The target is a DUF1259 domain-containing protein from Bacillales.

Target sequence: MGKVKAKAKASPQFRRLCNRFSAILGGTEHEITRGPVCFVSRNRKFNASILGRKTTSPLVRYQLFSFESLNSSGRALCLGETALFQNQVNRLLSNLRKNGIKVTAVHNHWLFDNPRLMYIHWESIDNPIAFARKVKRSIAFLG

Starting nanobody, numbered sequentially along the chain: QVQLQESGGGLVQPGGSLRLSCAASGTDIAFIFAGWYRQAPGKERELVASILLKKTTYYAESVEGRFTISRDNVKNTLYLQMNSLKPEDTAMYYCRDERSGSWGQGTQVTVSS

Modelled complex:
């Protein structure tokens, strides 16, 4: 069984950066975990059902963003993902690629959803604030 | 490899309380997106509660107001506080780390008079 070693505490500078990252992305909450890793979530507001039942579950209606491995030049591993409708996928993909962000996965999570929900994932090595601004612009059309 | 271990199940009278724990090992970051599920005999496994980060939670209607999901990111542990337990809460309870897809092996909760 593998063991997870304790990681160094996030510096005050990292915490301030995580706060700014979250603010730019419009996060509903954020948290710094071991690593340190800055995690930001944003609740999407849309109507959907699964197996004929309405859902507001965060498993369904989420956006999640993070950065970690911040180096001395101010660059980090930045990740993101969002729930979206099927007809929004190609536009978001194009927006992300226009900003130099790599798209890594596009797939469904649910078998019997209405409307059809898709999930798109992306990654970049970037300054976290620059990344947040690129993502904000890219996802703005989703609402 | 993420490994999950539930604990805290048991036999309890109606109206009683239990606190389930799910400890994760094999990763620095577990339960960023997580849930508790249950499966009663003869029934499908169902989502009971889920949590994203610290504050974004969902509860099945049948447990809302009685159950509370939470997590401790220092201990890499997910919790389910279950109050005002009813016989219909009897089930095997499973934790899941939704990002890794890992499941625990389950802990039995039995509510009987």
């Amino acid at each position: 069984m593998g063991k997870v070693k304790a990681k160094a505490k996030a510096s005050p500078q990292f915490r301030r950066l995580c706060n700014r990252f979250s603010a730019i992305l419009g996060g509903t909450e954020h948290e710094i975990t071991r690593g340190p890793v800055c995690f930001v979530s944003r609740n999407r507001k849309f109507n959907a059902s699964i197996l004929g039942r309405k859902t507001t579950s965060p498993l369904v209606r989420y956006q999640l963003f993070s950065f970690e491995s911040l180096n001395s030049s101010g660059r980090a591993l930045c990740l993101g993902e969002t729930a979206l409708f099927q007809n929004q996928v190609n536009r978001l993909l194009s927006n992300l690629r226009k900003n130099g962000i790599k798209v890594t996965a596009v797939h469904n999570h649910w078998l019997f959803d209405n409307p059809r929900l898709m999930y798109i994932h992306w990654e970049s090595i970037d300054n976290p604030i620059a990344f947040a601004r690129k993502v904000k612009r890219s996802i703005a059309f989703l609402g | 490899q993420v490994q999950l271990q539930e604990s805290g199940g048991g036999l309890v009278q109606p109206g009683g309380s239990l606190r389930l724990s799910c400890a994760a090992s094999g990763t620095d970051i577990a339960f960023i997106f997580a849930g508790w599920y249950r499966q009663a005999p003869g029934k499908e496994r169902e989502l009971v509660a889920s949590i994203l980060l610290k504050k974004t939670t969902y509860y099945a209607e049948s447990v809302e107001g009685r159950f509370t999901i939470s997590r401790d990111n220092v201990k890499n542990t997910l919790y389910l506080q279950m109050n005002s337990l009813k016989p219909e809460d009897t089930a095997m309870y499973y934790c899941r780390d939704e990002r890794s897809g890992s499941w625990g092996q389950g802990t039995q909760v039995t509510v009987s008079s």

Every structure and outcome here comes from computed predictions of the interface, with no affinity measured.

## Position 57

What does T57F do for the starting nanobody? It is expected to hurt. The mutation replaces a small polar CDR2 residue with an aromatic ring, but neither version can be placed reliably on the target, so no contacts explain the loss. Thr57 stays.

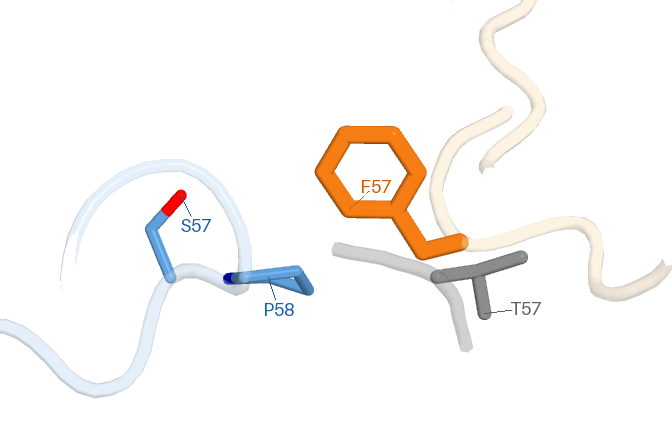
T57F near target Ser57 and Pro58, with the old side chain in gray, the new one in orange and target residues in blue. The close-ups each come from a single predicted structure, whose polar contacts are dashed; the description keeps to bonds found in a majority of the models.

## Positions 28 and 56

What about D28W in CDR1 together with T56N in CDR2? The pair brings a predicted gain and becomes the best design so far.

The nanobody now has a defined position. Its Trp28 rests against target Thr33 and Arg34, while its Asn56 touches target Pro58, hydrogen bonds to Asn43 and makes a backbone hydrogen bond with Glu29. Either mutation, or both, could be responsible.

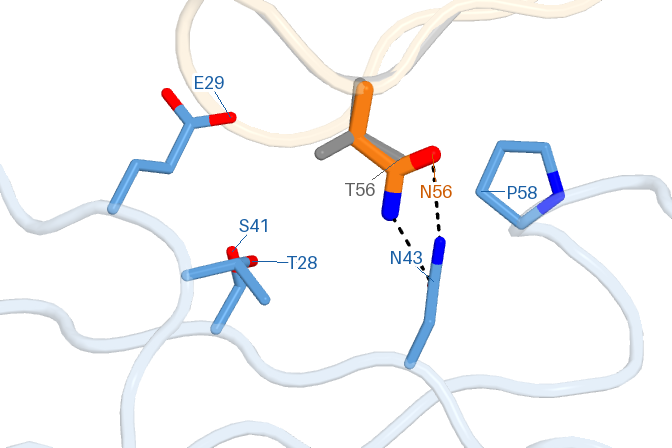
T56N beside target Glu29, Asn43 and Pro58.

## Position 50

How does S50Y fare? It is expected to reduce affinity sharply and is dropped. The binder's Ser50 sits against target Leu59, and with tyrosine there the model finds no convincing arrangement. The site probably lacks room for a ring.

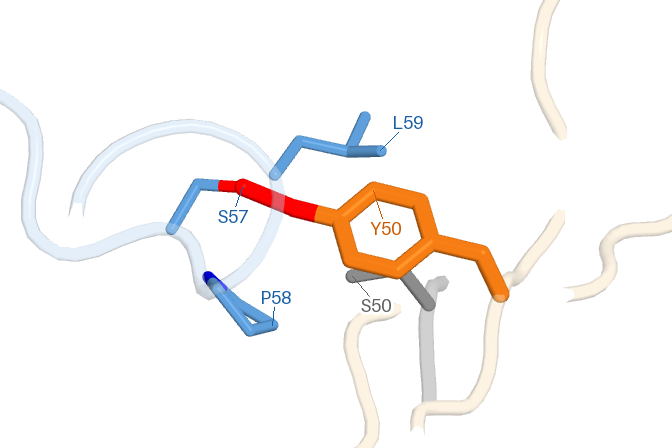
S50Y with target Ser57, Pro58 and Leu59.

## Positions 28 and 29

What if W28D and I29W shift the tryptophan one place along CDR1? Predicted binding is about unchanged, and the variant is not kept.

Ile29 has no consistent partner, whereas Trp29 reaches target Thr33, Val37 and Phe39. Asp28 still touches target Arg34 and adds a salt bridge to Lys7, but binder positions 28 and 30 both leave Thr33. These changes may cancel out.

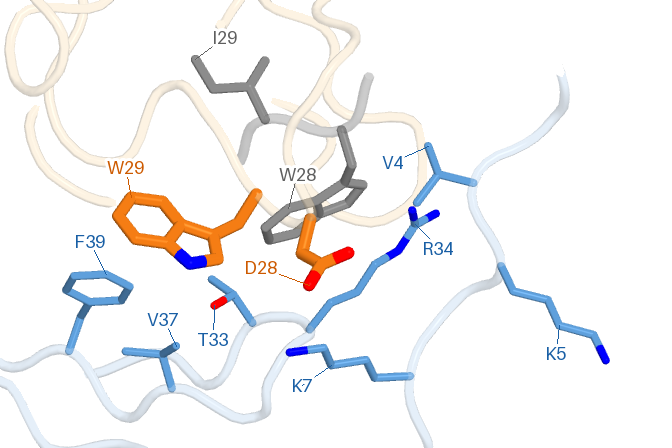
W28D and I29W near target Lys7, Thr33, Arg34, Val37 and Phe39, with the old binder laid onto the new pose.

## Positions 29, 32 and 33

How do I29W, I32V and F33I work with Trp28 still present? This variant is expected to be a stronger binder, and all three CDR1 mutations carry forward.

Trp29 again meets target Thr33, Val37 and Phe39, and Val32 preserves the contacts with Phe39 and Leu64. Ile33 keeps target Tyr62 while trading Pro58 and Leu59 for Leu64. Elsewhere, binder Ser50 gains a hydrogen bond to target Ser57, and Trp28 reaches target Val4. Binder Ala30, Asn56 and Tyr58 lose their respective links to Thr33, Glu29 and Pro58. The loop may fit this largely hydrophobic surface better, though no single mutation can take the credit.

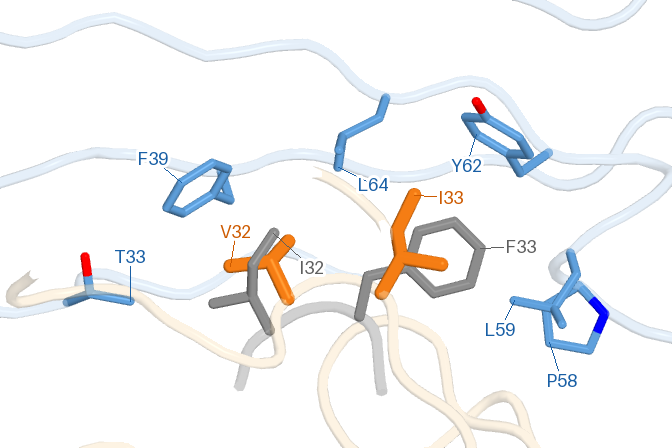
F33I and I32V among target Phe39, Leu59, Tyr62 and Leu64.

## Position 32

What happens when V32N introduces a polar side chain? The result is a large predicted loss, so Val32 stays. Valine lies against target Phe39 and Leu64, while the asparagine variant has no dependable placement. The two residues are similar in size, which suggests that the cost lies in burying an amide against hydrophobic neighbors.

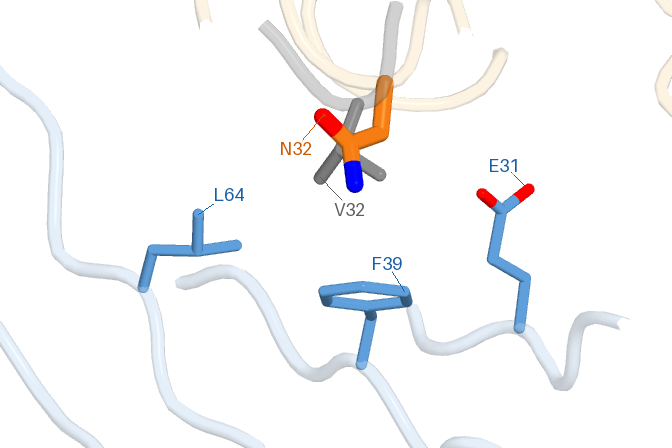
V32N near target Glu31, Phe39 and Leu64.

## Positions 52 and 54

How does CDR2 respond to L52Y with K54R? The pair is expected to hurt badly and is discarded. Binder Leu52 nestles against target Ser41 and Pro58, and Lys54 shares a backbone hydrogen bond with target Glu29. After the mutations the docking is uncertain. Arginine conserves the charge, making the bulkier tyrosine a plausible but unproven cause.

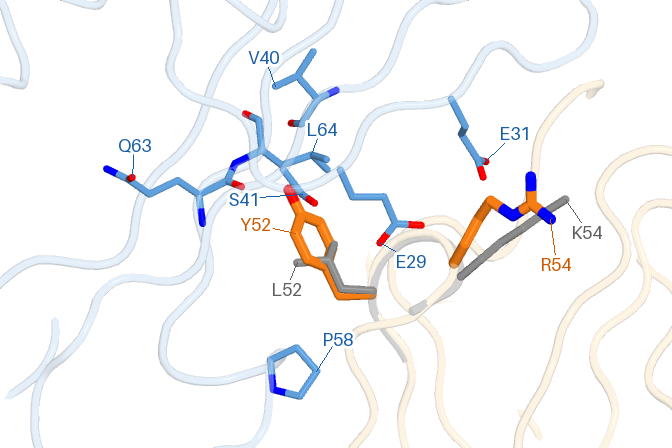
L52Y and K54R near target Glu29, Ser41 and Pro58, with the variant laid onto the earlier design's pose.

## Positions 28, 33 and 52

What comes of combining W28R, I33Y and L52F? A much weaker binder is expected, and none of them is kept.

In the best design so far, Trp28 touches target Val4, Lys5, Lys7 and Arg34, Ile33 meets target Tyr62 and Leu64, and Leu52 meets Ser41 and Pro58. The variant has no trustworthy pose. Arginine could be repelled by those positive neighbors, and either new ring could crowd the interface.

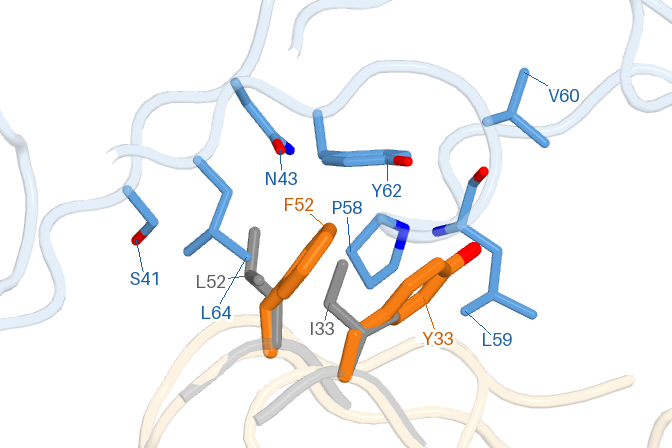
L52F and I33Y near target Ser41, Pro58, Tyr62 and Leu64, with the variant superimposed on the earlier design's pose.

## Position 99

Does exchanging one positive residue for another matter, as R99K does in CDR3? It is expected to enhance affinity, and the variant becomes the best design so far.

Lys99 keeps arginine's salt bridge to target Glu81 but gives up its contact with Leu64. Binder Trp28 and Trp29 also lose target Val4 and Val37, respectively. The slimmer lysine may fit more easily, but the contacts do not explain the gain.

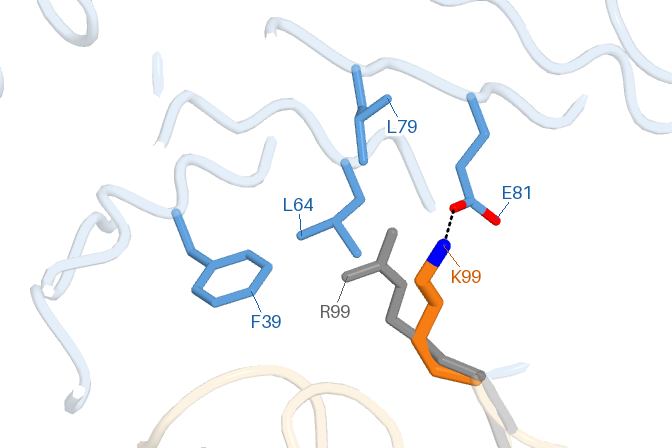
R99K with target Phe39, Leu64 and Glu81.

## Position 51

What does I51W do in CDR2? It produces a steep predicted loss, and Ile51 is retained. That isoleucine only grazes target Pro58, yet the tryptophan variant cannot be docked with any certainty. This position usually faces a nanobody's core, so the larger residue may distort the loop from within.

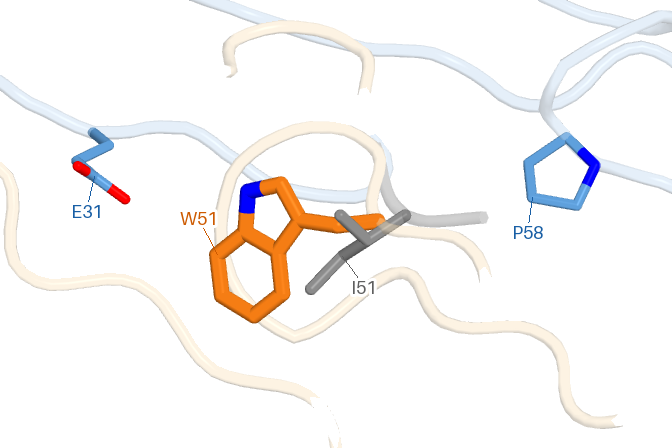
I51W near target Glu31 and Pro58.

## Position 58

And Y58N, farther along CDR2? It is expected to reduce affinity, so Tyr58 stays. Tyrosine leans on target Ser57. Asparagine keeps that contact, touches Pro58 and hydrogen bonds to target Thr56. The contacts do not account for the loss, and they show that an added hydrogen bond need not improve a design.

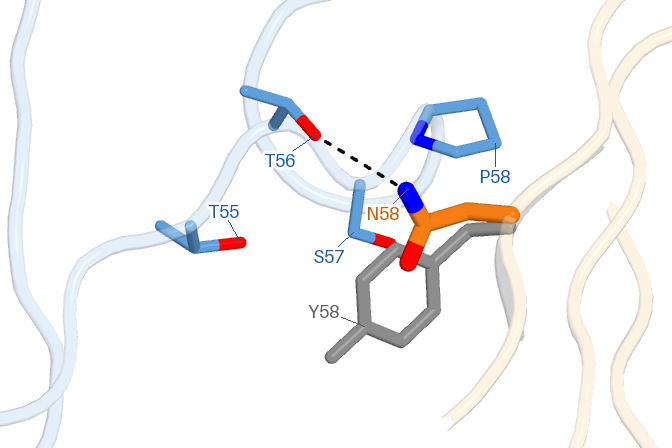
Y58N alongside target Thr56, Ser57 and Pro58.

## Positions 32 and 56

What is the effect of V32L with N56K? The variant is expected to be a far weaker binder and is set aside.

Leu32 still touches target Phe39 but loses valine's contact with Leu64. Lys56 keeps target Pro58 and adds Asn43, while bringing its positive charge close to target Arg61. Poorer hydrophobic fit and charge repulsion are both reasonable explanations, and this variant cannot separate them.

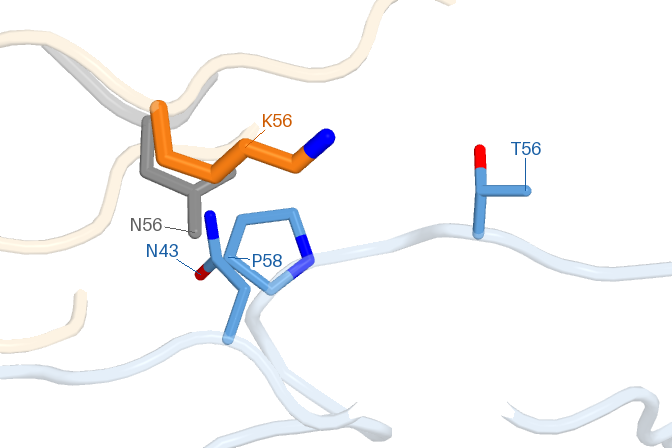
N56K near target Asn43, Thr56 and Pro58.

## Positions 52 and 55

How does L52F fare when paired with K55T? The predicted loss is large, and neither mutation carries forward. Beforehand, Leu52 sits against target Ser41 and Pro58, and Lys55 lies along target Glu29, with a backbone hydrogen bond between them. Afterward, no clear binding mode emerges. The ring may fit poorly, or removing a long positive side chain beside the glutamate may be costly.

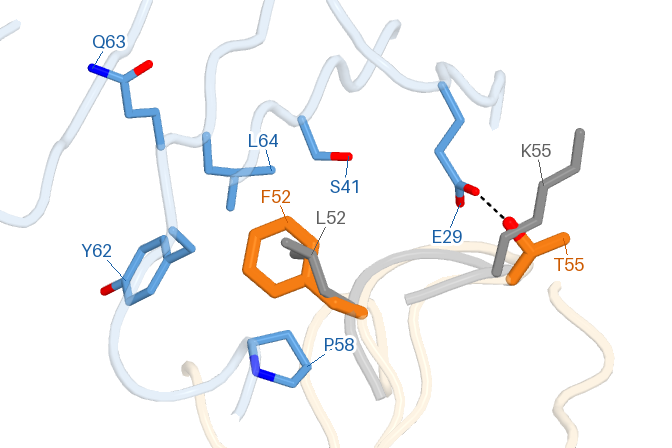
L52F and K55T with target Glu29, Ser41 and Pro58.

## Positions 28, 54 and 56

What follows from W28Y, K54P and N56T together? They are expected to reduce affinity greatly, leaving the best design so far unchanged.

By now Trp28 only brushes target Arg34, while Lys54 has its backbone hydrogen bond with target Glu29 and Asn56 touches Pro58. The variant's placement is unresolved. Proline restricts the backbone and lacks an amide hydrogen, so it could disrupt the Glu29 pairing, although the other mutations may contribute.

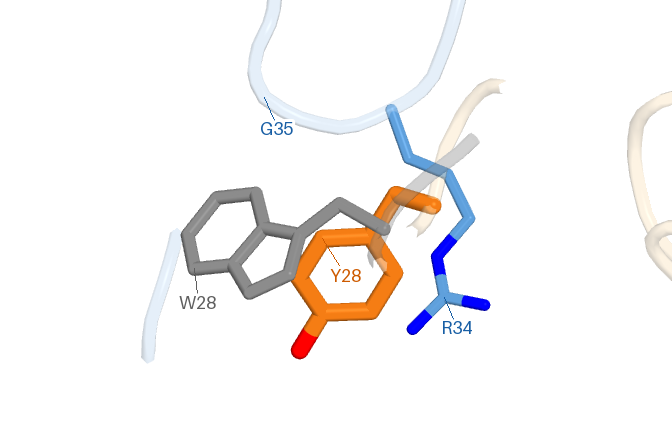
W28Y near target Arg34 and Gly35, with the variant overlaid on the earlier design's pose.

## Position 29

Does the type of ring matter in W29Y? The prediction hardly moves, and Trp29 stays. Tyrosine covers target Thr33 and Phe39 as tryptophan does, and also reaches Val37. Either aromatic side chain seems to suit this patch.

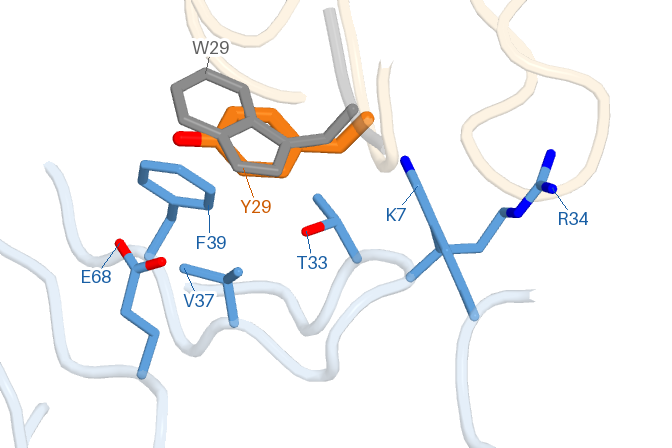
W29Y beside target Thr33, Val37 and Phe39.

## Position 56

What does the negative charge of N56D change? Expected affinity is about the same, so Asn56 remains.

Asp56 keeps the contact with target Pro58 and adds a hydrogen bond to Asn43, while binder Trp28 regains target Lys7. Tolerance of aspartate fits the idea that lysine was repelled by target Arg61, but a negative charge brings no evident benefit.

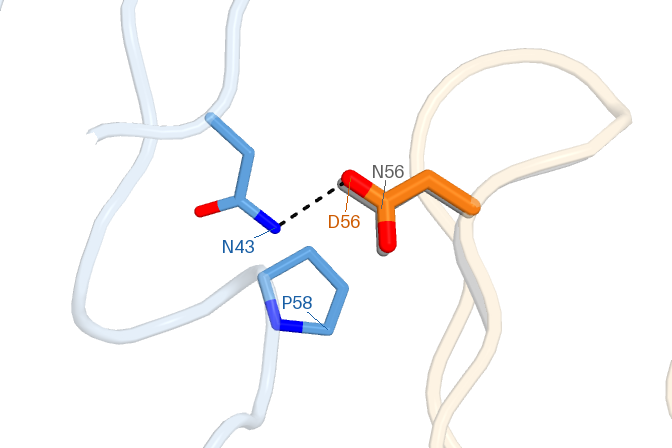
N56D next to target Asn43 and Pro58.

## Positions 50, 52 and 57

How do S50T, L52S and T57I combine in CDR2? They are expected to hurt severely, and all are dropped.

Binder Ser50 hydrogen bonds to target Ser57 and touches Leu59, Leu52 covers target Ser41 and Pro58, and Thr57 just skims Pro58. The model cannot settle on a pose for the variant. Shrinking Leu52 probably removes useful nonpolar surface, though the other mutations could matter too.

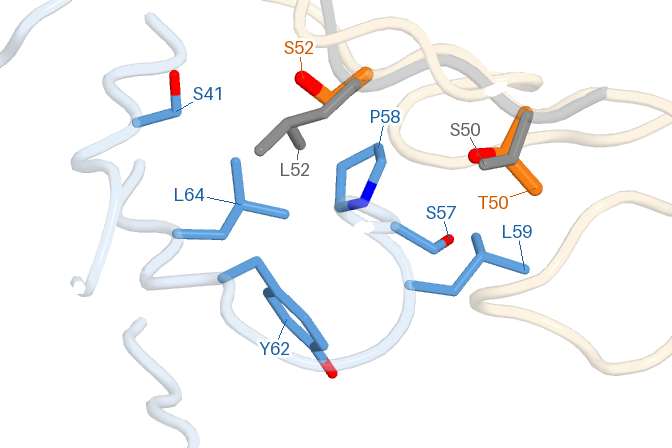
L52S and S50T near target Ser41, Ser57, Pro58 and Leu59, with the variant laid onto the earlier design's pose.

## Position 50 again

What does S50V do by itself? It gives a predicted loss, milder than that of S50Y, and Ser50 stays.

Valine touches target Pro58 and Leu59 but cannot make serine's hydrogen bond to Ser57. Binder Leu47 also loses Leu59, while Tyr58 gains Pro58. A small side chain with a hydroxyl appears to be worth more here than extra hydrophobic bulk.

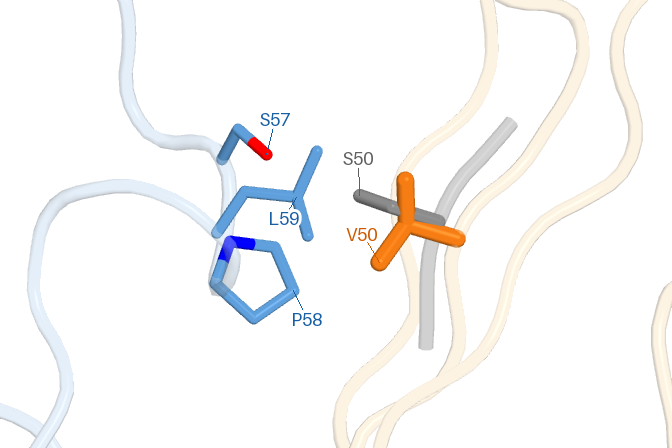
S50V with target Ser57, Pro58 and Leu59.

## What this target wants

The best design overall carries D28W, I29W, I32V, F33I, T56N and R99K. Its interface is modelled with confidence, and it is expected to be a much stronger binder than the starting nanobody.

Final sequence: QVQLQESGGGLVQPGGSLRLSCAASGTWWAFVIAGWYRQAPGKERELVASILLKKNTYYAESVEGRFTISRDNVKNTLYLQMNSLKPEDTAMYYCRDEKSGSWGQGTQVTVSS

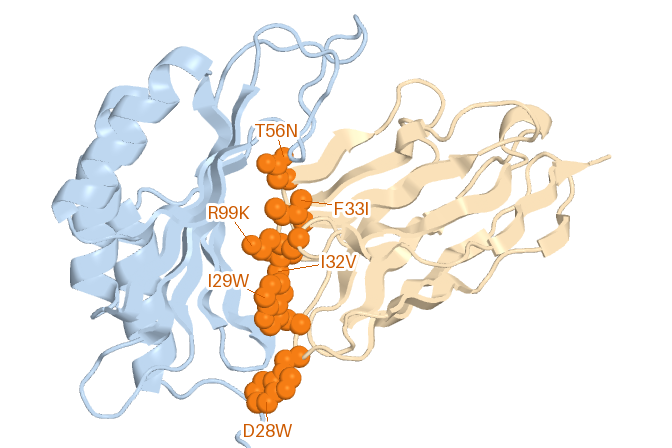
The whole final complex, with the target in pale blue, the binder in pale orange and side chains that differ from the start as orange spheres.

The predictions favor a hydrophobic CDR1, with tryptophan or tyrosine at 29 against target Thr33 and Phe39, valine at 32 against Phe39 and Leu64, and isoleucine at 33 against Leu59 and Tyr62. Trp29, Val32 and Ile33 arrive together, so their separate contributions are uncertain. Trp28 ends up at the margin of the interface.

In CDR2, they favor a small hydrogen-bonding serine at 50 facing target Ser57, leucine at 52 against Ser41 and Pro58, and asparagine or aspartate at 56 beside Pro58. Tyrosine is preferred to asparagine at 58. Binder Leu53 lies along target Glu29, His30, Glu31 and Ser41, while Lys54 and Lys55 make backbone hydrogen bonds with Glu29.

Around these loops, lysine at 99 is the preferred partner for target Glu81. Binder Arg71 and Asn73 make a salt bridge and a hydrogen bond, respectively, to target Glu31, and Leu47 and Glu98 rest against target Leu59, although no variant tests these residues.

The predictions argue against large rings at 50 or 51, valine at 50 and a polar amide at 32. More tentatively, since the evidence comes from combined mutations, they also discourage replacing Leu52, putting proline at 54 and placing a positive charge at 56 near target Arg61.